The target, a ribosomal protein S18 acetylase RimI-like enzyme from Burkholderiaceae, had the sequence: MTVEIREATYSDAETIARIHVLSWQAAYRGIMPEAFLERLFVEARLGMWQKSFQSGKLKVLLAYSDEAVVGWIAFGACRDADKDETWAEVEALYILPEFWRRGIGERLSESACSLLRSAGFSFVALWVLSENHRARGFYHRIGFDHDDSSKCITVGGTPLTEIRYRCSLMN

The starting design was a 67-residue minibinder: KILSIEIFKYNNKTTIWVEYEDDDGKKHVAIFFKDPEGEWRVVEGYIDDNGIEYFYDDNDIYIRYLQ

Backbone model:
Amino acid sequence: MTVEIREATYSDAETIARIHVLSWQAAYRGIMPEAFLERLFVEARLGMWQKSFQSGKLKVLLAYSDEAVVGWIAFGACRDADKDETWAEVEALYILPEFWRRGIGERLSESACSLLRSAGFSFVALWVLSENHRARGFYHRIGFDHDDSSKCITVGGTPLTEIRYRCSLMN
Amino acid sequence: KILSIEIFKYNNKTTIWVEYEDDDGKKHVAIFFKDPEGEWRVVEGYIDDNGIEYFYDDNDIYIRYLQ
């Protein structure tokens, strides 16, 4: 299987939104309420992505298998209040479920980190649900470590905890 | 009070992004869109002091707008 990575543009917003919704429904089954996941609207996510591309603050890389987008990673400057301008953030990384465990997440992450390093960032952070053990294991394997920061959120009436992972771009 | 209204059109789809401030000075966002049946719907949220959008699901707050 050959995977090609390309930078997304505004015209990719609908594809990104569809993968976003499908990935949430698959990745968060058993963590978030099923009724909440089933009521997600691609059209609302499309609007969020259109706004994001208009702002220009995020960059998105797409992973292609043949001629189809199978996953993406979104990243930019870190938004966390305790981090300075040397910090970047991976805001989201999603891959269609049938394409999991094929090294695509690692390919996307490596490409994003290369661009972030070239842009002058020294560190990258991300937030992951504490109960998402598969994603936590993945980030740990590619070099991220938990920095003991956490925050509580509520999704569909369910309280969840996000924890922050970080990685140096300087090595 | 309304802070901004932005309209996005793509492939005959229209999404309306509205930012507004309530009487307490808190910033909010509303996204208007048509569902698959063609009915207008809204997803609402707030914008924190760092500019991060959090969207509600009826009575709940989403984590980060693109998470």

The site combined a helical face of the target, from Phe41 to Gln54, with a neighbouring region that included His20, Phe36, Tyr94 and Glu162. The binder laid its first strands across the helical face and extended its C-terminal tail into the second region. All structures and outcomes described here were computed, and none was measured.

In the first round, p.Phe8Asn weakened predicted binding. The binder's Phe8 had rested against target Tyr10, Gln50, Lys51 and Gln54, and with asparagine no reliable complex emerged. A small amide probably could not cover the surface that the ring had buried.

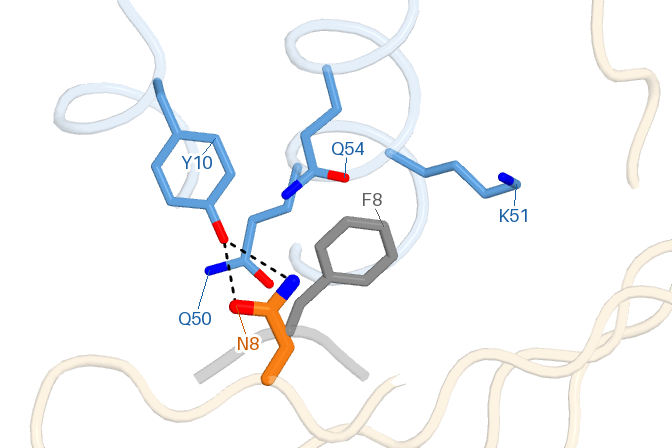
The p.Phe8Asn replacement near target Tyr10, Gln50, Lys51 and Gln54, with the old side chain gray, the new one orange and the target blue, as in all close-ups. Here and below, any dashes link polar atoms that lie close in one sampled model; only those that persist from model to model count as bonds in the text.

Predicted binding was stronger with p.Glu6Tyr and p.Tyr65Phe. On the first strand, Tyr6 lay against target Lys51 and Gln54, where glutamate had made a salt bridge and a hydrogen bond, respectively. In the tail, Phe65 met target His20, whereas tyrosine had only grazed the site. Better nonpolar contact at either position could have been responsible, and the pair entered the parent sequence, the best design to that point.

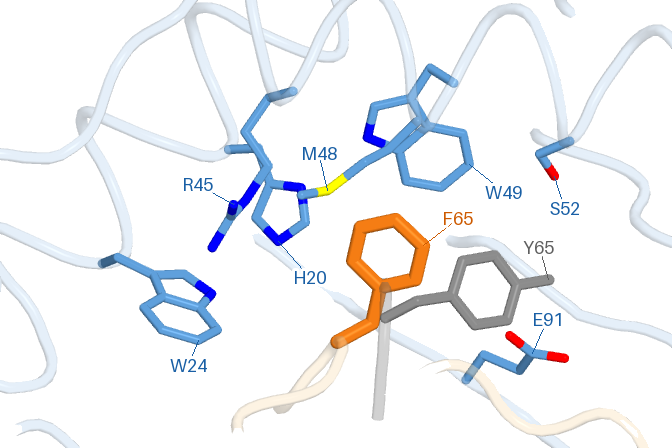
The p.Tyr65Phe replacement among target His20, Met48, Trp49 and Glu91.

Combining p.Tyr6Gln with p.Asp57His left predicted binding far weaker. Gln6 hydrogen-bonded to target Lys51 and Gln54 but offered no ring. His57 stayed beside target Phe36 and lost the aspartate's salt bridge to target Arg39. Either loss may have mattered.

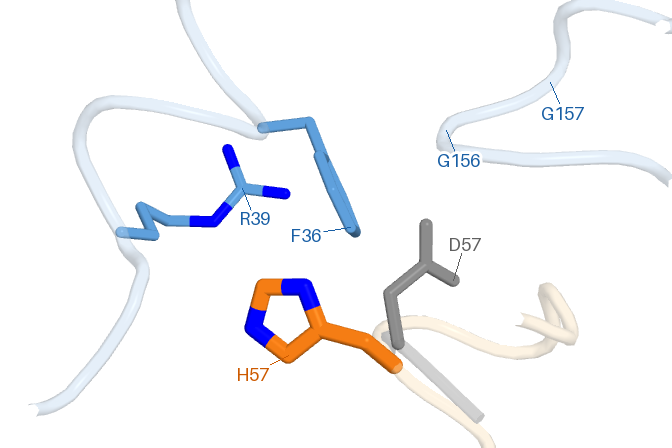
The p.Asp57His replacement beside target Phe36 and Arg39.

Predicted binding also weakened with p.Ile61Asp, on the sixth strand. Aspartate touched target Thr154, which isoleucine had only brushed, but the binder's Leu66 left target Trp24, and its hydrogen bond to target Gln50 and salt bridge to Arg39 disappeared. The cost seemed to arise away from the replacement itself.

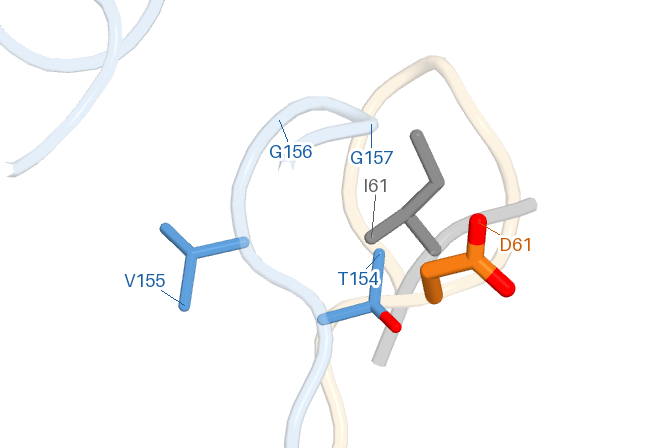
The p.Ile61Asp replacement beside target Thr154 and Val155.

The next round, p.Tyr10Gln with p.Asn50Lys, strengthened predicted binding. The binder's tyrosine had hydrogen-bonded to the backbone of target Ser11, while glutamine bonded to the backbone of target Tyr10 and to Gln50. Nearby, binder Asn11 gained a hydrogen bond to target Glu14. The binder's Lys50, in a loop, remained peripheral, so the contacts pointed to the glutamine without isolating its effect. Both replacements were retained.

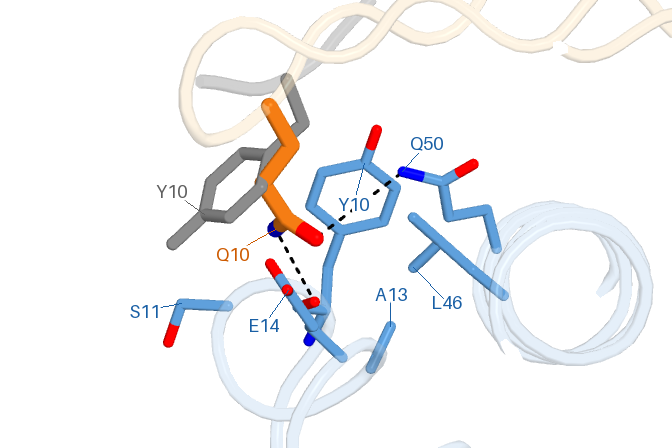
The p.Tyr10Gln replacement near target Tyr10, Ser11 and Gln50.

With p.Tyr6Phe, predicted binding was essentially unchanged, and the parent sequence kept its tyrosine. Either ring lay against target Lys51 and Gln54, which suggested that the hydroxyl was dispensable.

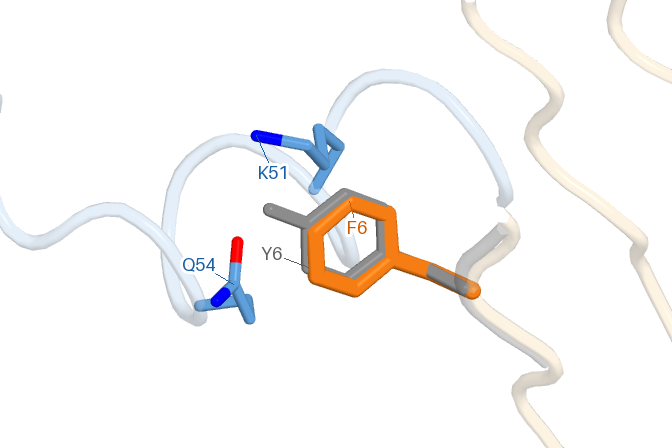
The p.Tyr6Phe replacement against target Lys51 and Gln54.

Little change in predicted binding followed p.Asp57Ser with p.Phe65Tyr, and neither was adopted. Serine preserved the aspartate's contact with target Phe36 and its hydrogen bond to the target Gly156 backbone, so a charge appeared unnecessary here. Tyr65 made no stable contact, whereas phenylalanine had met target His20, Trp49 and Leu58. The contacts did not explain why this loss was tolerated.

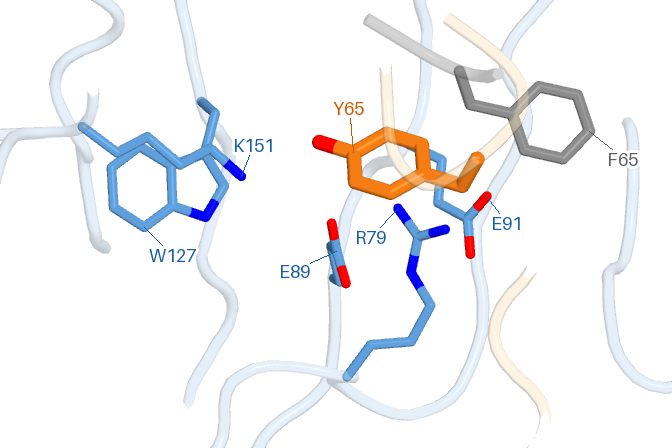
The p.Phe65Tyr replacement near target Arg79, Glu89 and Trp127, with the earlier binder superimposed on the new pose.

At the C-terminus, p.Gln67Met left predicted binding about level and was not kept. Methionine gave up the glutamine's hydrogen bonds to target Tyr28, Val90 and Tyr139, but its backbone still bonded to target Tyr94. The terminal amide apparently contributed little on balance.

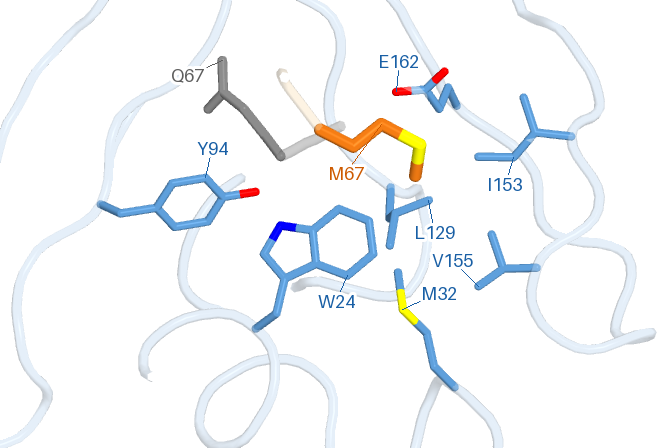
The p.Gln67Met replacement near target Trp24, Tyr94 and Glu162.

A round pairing p.Ile61Asp with p.Leu66Pro gave stronger predicted binding. Leu66 had lain among target Trp24, Met32, Leu129, Ile153 and Glu162, whereas proline sat against Trp49, Leu58 and Glu91. Asp61 touched target Thr154 and hydrogen-bonded to the Gly157 backbone. Since aspartate alone had been unfavourable in an earlier parent sequence, the gain plausibly depended on proline, whose ring restricts the backbone and may have steadied the repositioned tail. Both were carried forward.

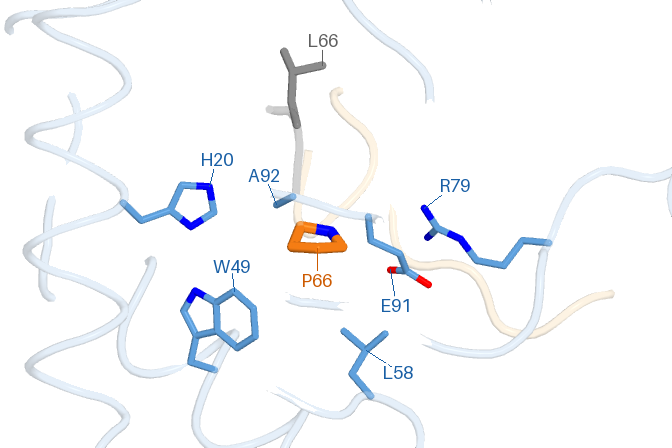
The p.Leu66Pro replacement near target Trp49, Leu58 and Glu91, with the earlier binder superimposed on the new pose.

Together, p.Pro36Leu and p.Arg64Lys made no appreciable difference to predicted binding and were set aside. Leu36 lost the proline's contact with target Phe41. Lys64 lost the arginine's salt bridge to target Glu89 and remained near the like charges of target Arg79 and Lys151. New contacts elsewhere, including one between binder Phe65 and target Ser52, may have compensated.

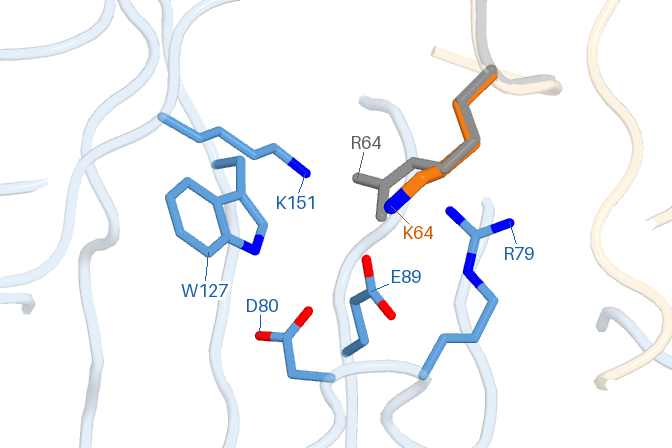
The p.Arg64Lys replacement among target Arg79, Glu89 and Lys151.

On the third strand, p.Ile31Leu made predicted binding stronger and joined the parent sequence. Isoleucine had touched target Met48, while leucine also reached Ala44 and Gly47, and binder Thr15 gained contacts with target Leu46 and Gln50. Leucine branches farther from the backbone, which probably suited the shallow surface left by the helix's alanine and glycine.

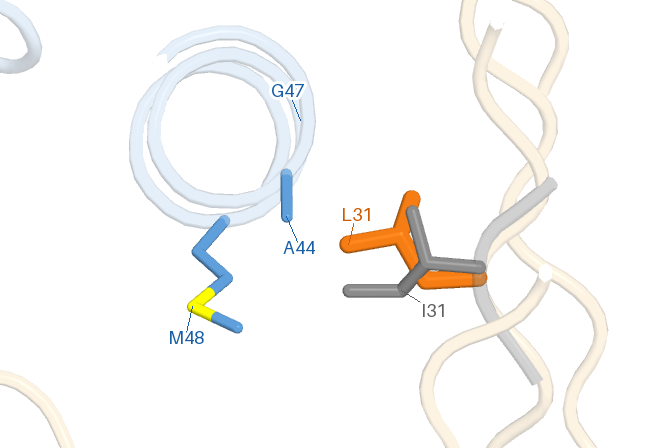
The p.Ile31Leu replacement against target Ala44, Gly47 and Met48.

Predicted binding was much weaker after p.Arg41Gln and p.Phe65Arg, and the binder could no longer be placed with confidence. Its Arg41, on the fourth strand, had lain against target Phe41, and its Phe65 against target Met48 and Trp49. Shortening the former or putting a charge in place of the latter could each have spoiled the fit.

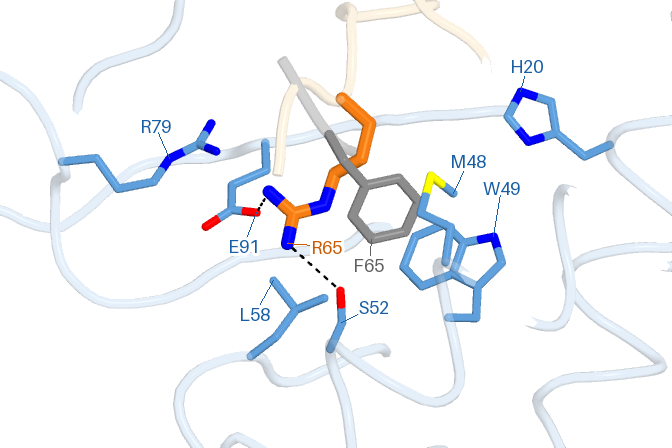
The p.Phe65Arg replacement near target Met48 and Trp49.

The combination of p.Leu31Gln and p.Pro66Trp greatly weakened predicted binding. Gln31 hydrogen-bonded to the backbone of target Ala44 but lost Met48. Trp66 touched more of the target than proline had, yet the backbone hydrogen bond to target His20 vanished and binder Ile63 left target Trp24. A polar group on the helix and a crowded tail were both possible causes.

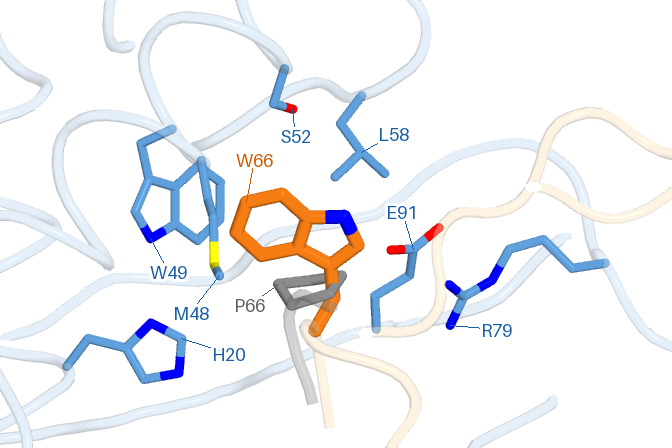
The p.Pro66Trp replacement among target His20, Trp49, Leu58 and Glu91.

Far weaker predicted binding resulted from p.Arg41Gln with p.Ile63Leu, which yielded no dependable pose. Binder Ile63 had fitted among target Trp24, Phe36 and Val155, where a change in branching might have mattered. However, both designs carrying Gln41 had lost their pose, casting suspicion on the removal of arginine from the ring of target Phe41.

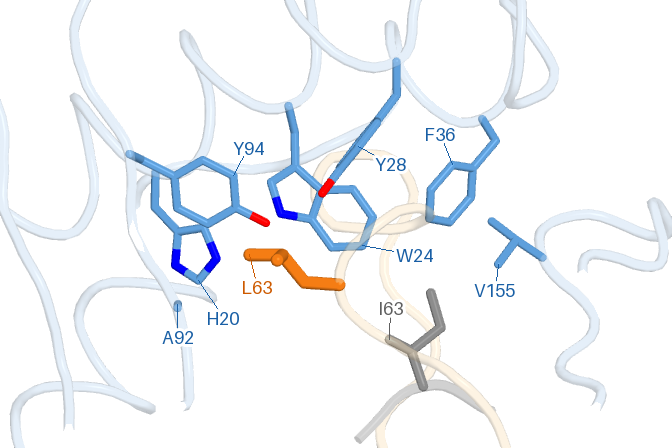
The p.Ile63Leu replacement near target Trp24, Phe36 and Val155, with the variant superimposed on the earlier pose.

When p.Gln10Phe accompanied p.Pro66Asn, predicted binding was far weaker. The binder's Phe10 touched target Ser11 and Glu14 but could not reproduce the hydrogen bond to the target Tyr10 backbone. Asn66 kept only target Glu91, losing His20, Trp49 and Leu58. Each replacement thus removed a plausible anchor.

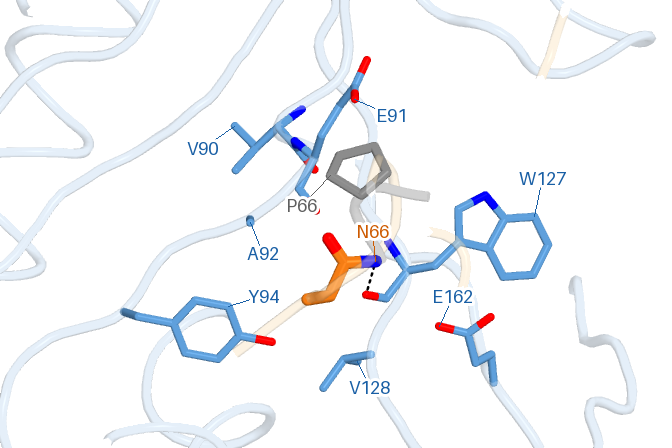
The p.Pro66Asn replacement near target Glu91, Tyr94 and Trp127, with the earlier binder superimposed on the new pose.

Introducing p.Trp17Val and p.Pro36Gly sharply weakened predicted binding and left the complex uncertain. On the second strand, Trp17 had lain along target Lys51, while the binder's loop residue Pro36 had met target Phe41 and Glu43. The smaller residues presumably removed contact surface, and glycine may also have loosened the loop.

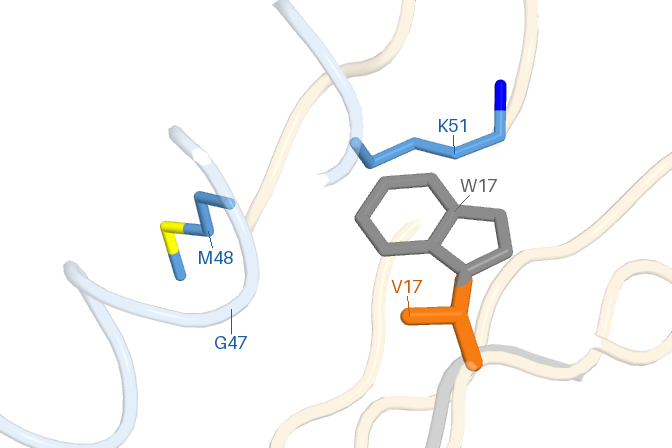
The p.Trp17Val replacement near target Gly47, Met48 and Lys51, with the variant superimposed on the earlier pose.

The pair p.Ile63Met and p.Phe65Val produced weaker predicted binding. Met63 kept the isoleucine's partners, target Trp24, Phe36 and Val155, while Val65 retained target Met48 but lost Trp49. The tail also lost backbone hydrogen bonds to target His20 and Trp24, suggesting that nonpolar character alone did not hold it in place.

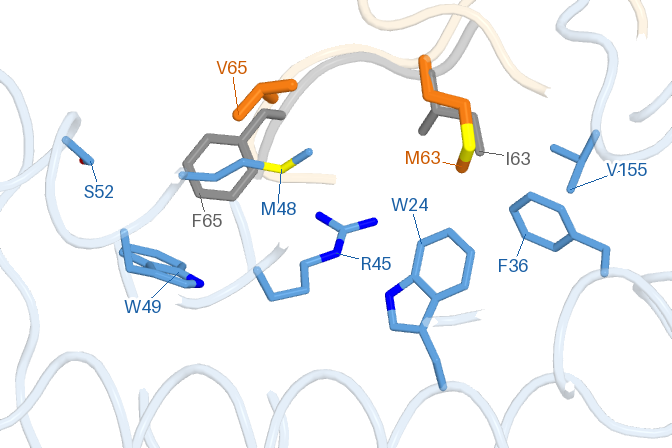
The p.Phe65Val and p.Ile63Met replacements among target Trp24, Phe36, Met48, Trp49 and Val155.

With p.Lys50Phe and p.Pro66Phe, predicted binding became much weaker. The binder's Phe50 settled against target Ala81, which lysine had only skimmed. Phe66 met target Trp49, Ser52 and Leu58 but lost Glu91 and the backbone hydrogen bond to His20. That bond had gone with every substitute for Pro66, although each was accompanied by another replacement.

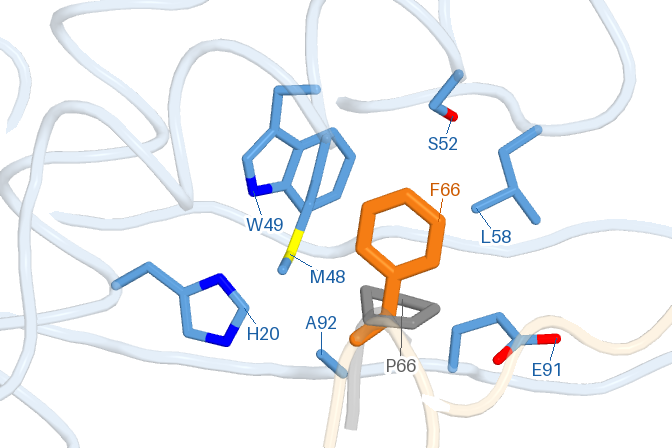
The p.Pro66Phe replacement among target His20, Trp49, Ser52 and Leu58.

The best design overall was the one completed by p.Ile31Leu, and it also carried p.Glu6Tyr, p.Tyr10Gln, p.Asn50Lys, p.Ile61Asp, p.Tyr65Phe and p.Leu66Pro. Its interface was modelled confidently, and its predicted binding was far stronger than at the start. Its sequence was: KILSIYIFKQNNKTTIWVEYEDDDGKKHVALFFKDPEGEWRVVEGYIDDKGIEYFYDDNDDYIRFPQ

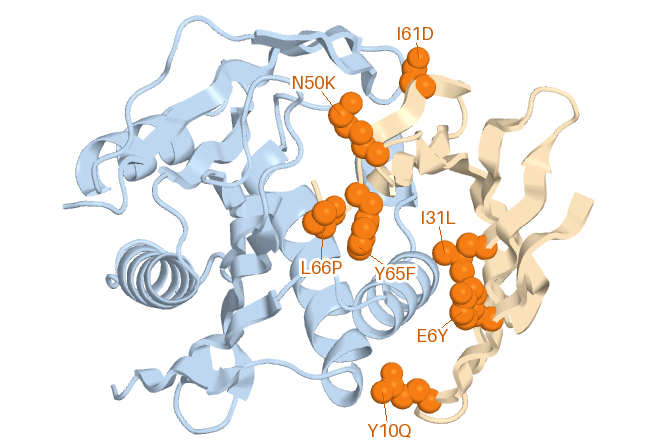
The final complex, with the target pale blue, the binder pale orange and the side chains that differ from the start shown as orange spheres.

Against the target's helical face, the predictions favoured phenylalanine at binder position 8 and leucine at 31, both supported by single replacements, and either tyrosine or phenylalanine at 6. Paired replacements gave less certain support to binder Gln10 for hydrogen bonding, Trp17 along target Lys51 and Arg41 against target Phe41. At the other end, they favoured Ile63 among target Trp24, Phe36 and Val155, an aromatic residue at 65, and a compact, rigid proline at 66 beside target Trp49 and Leu58, with Asp61 beneficial only in the design that introduced that proline. Binder positions 57, 64 and 67 tolerated serine, lysine and methionine, respectively. The predictions argued against shrinking the rings at 8 and 17 or placing polar residues at 8 and 31, and against bulky or flexible substitutes for Pro66.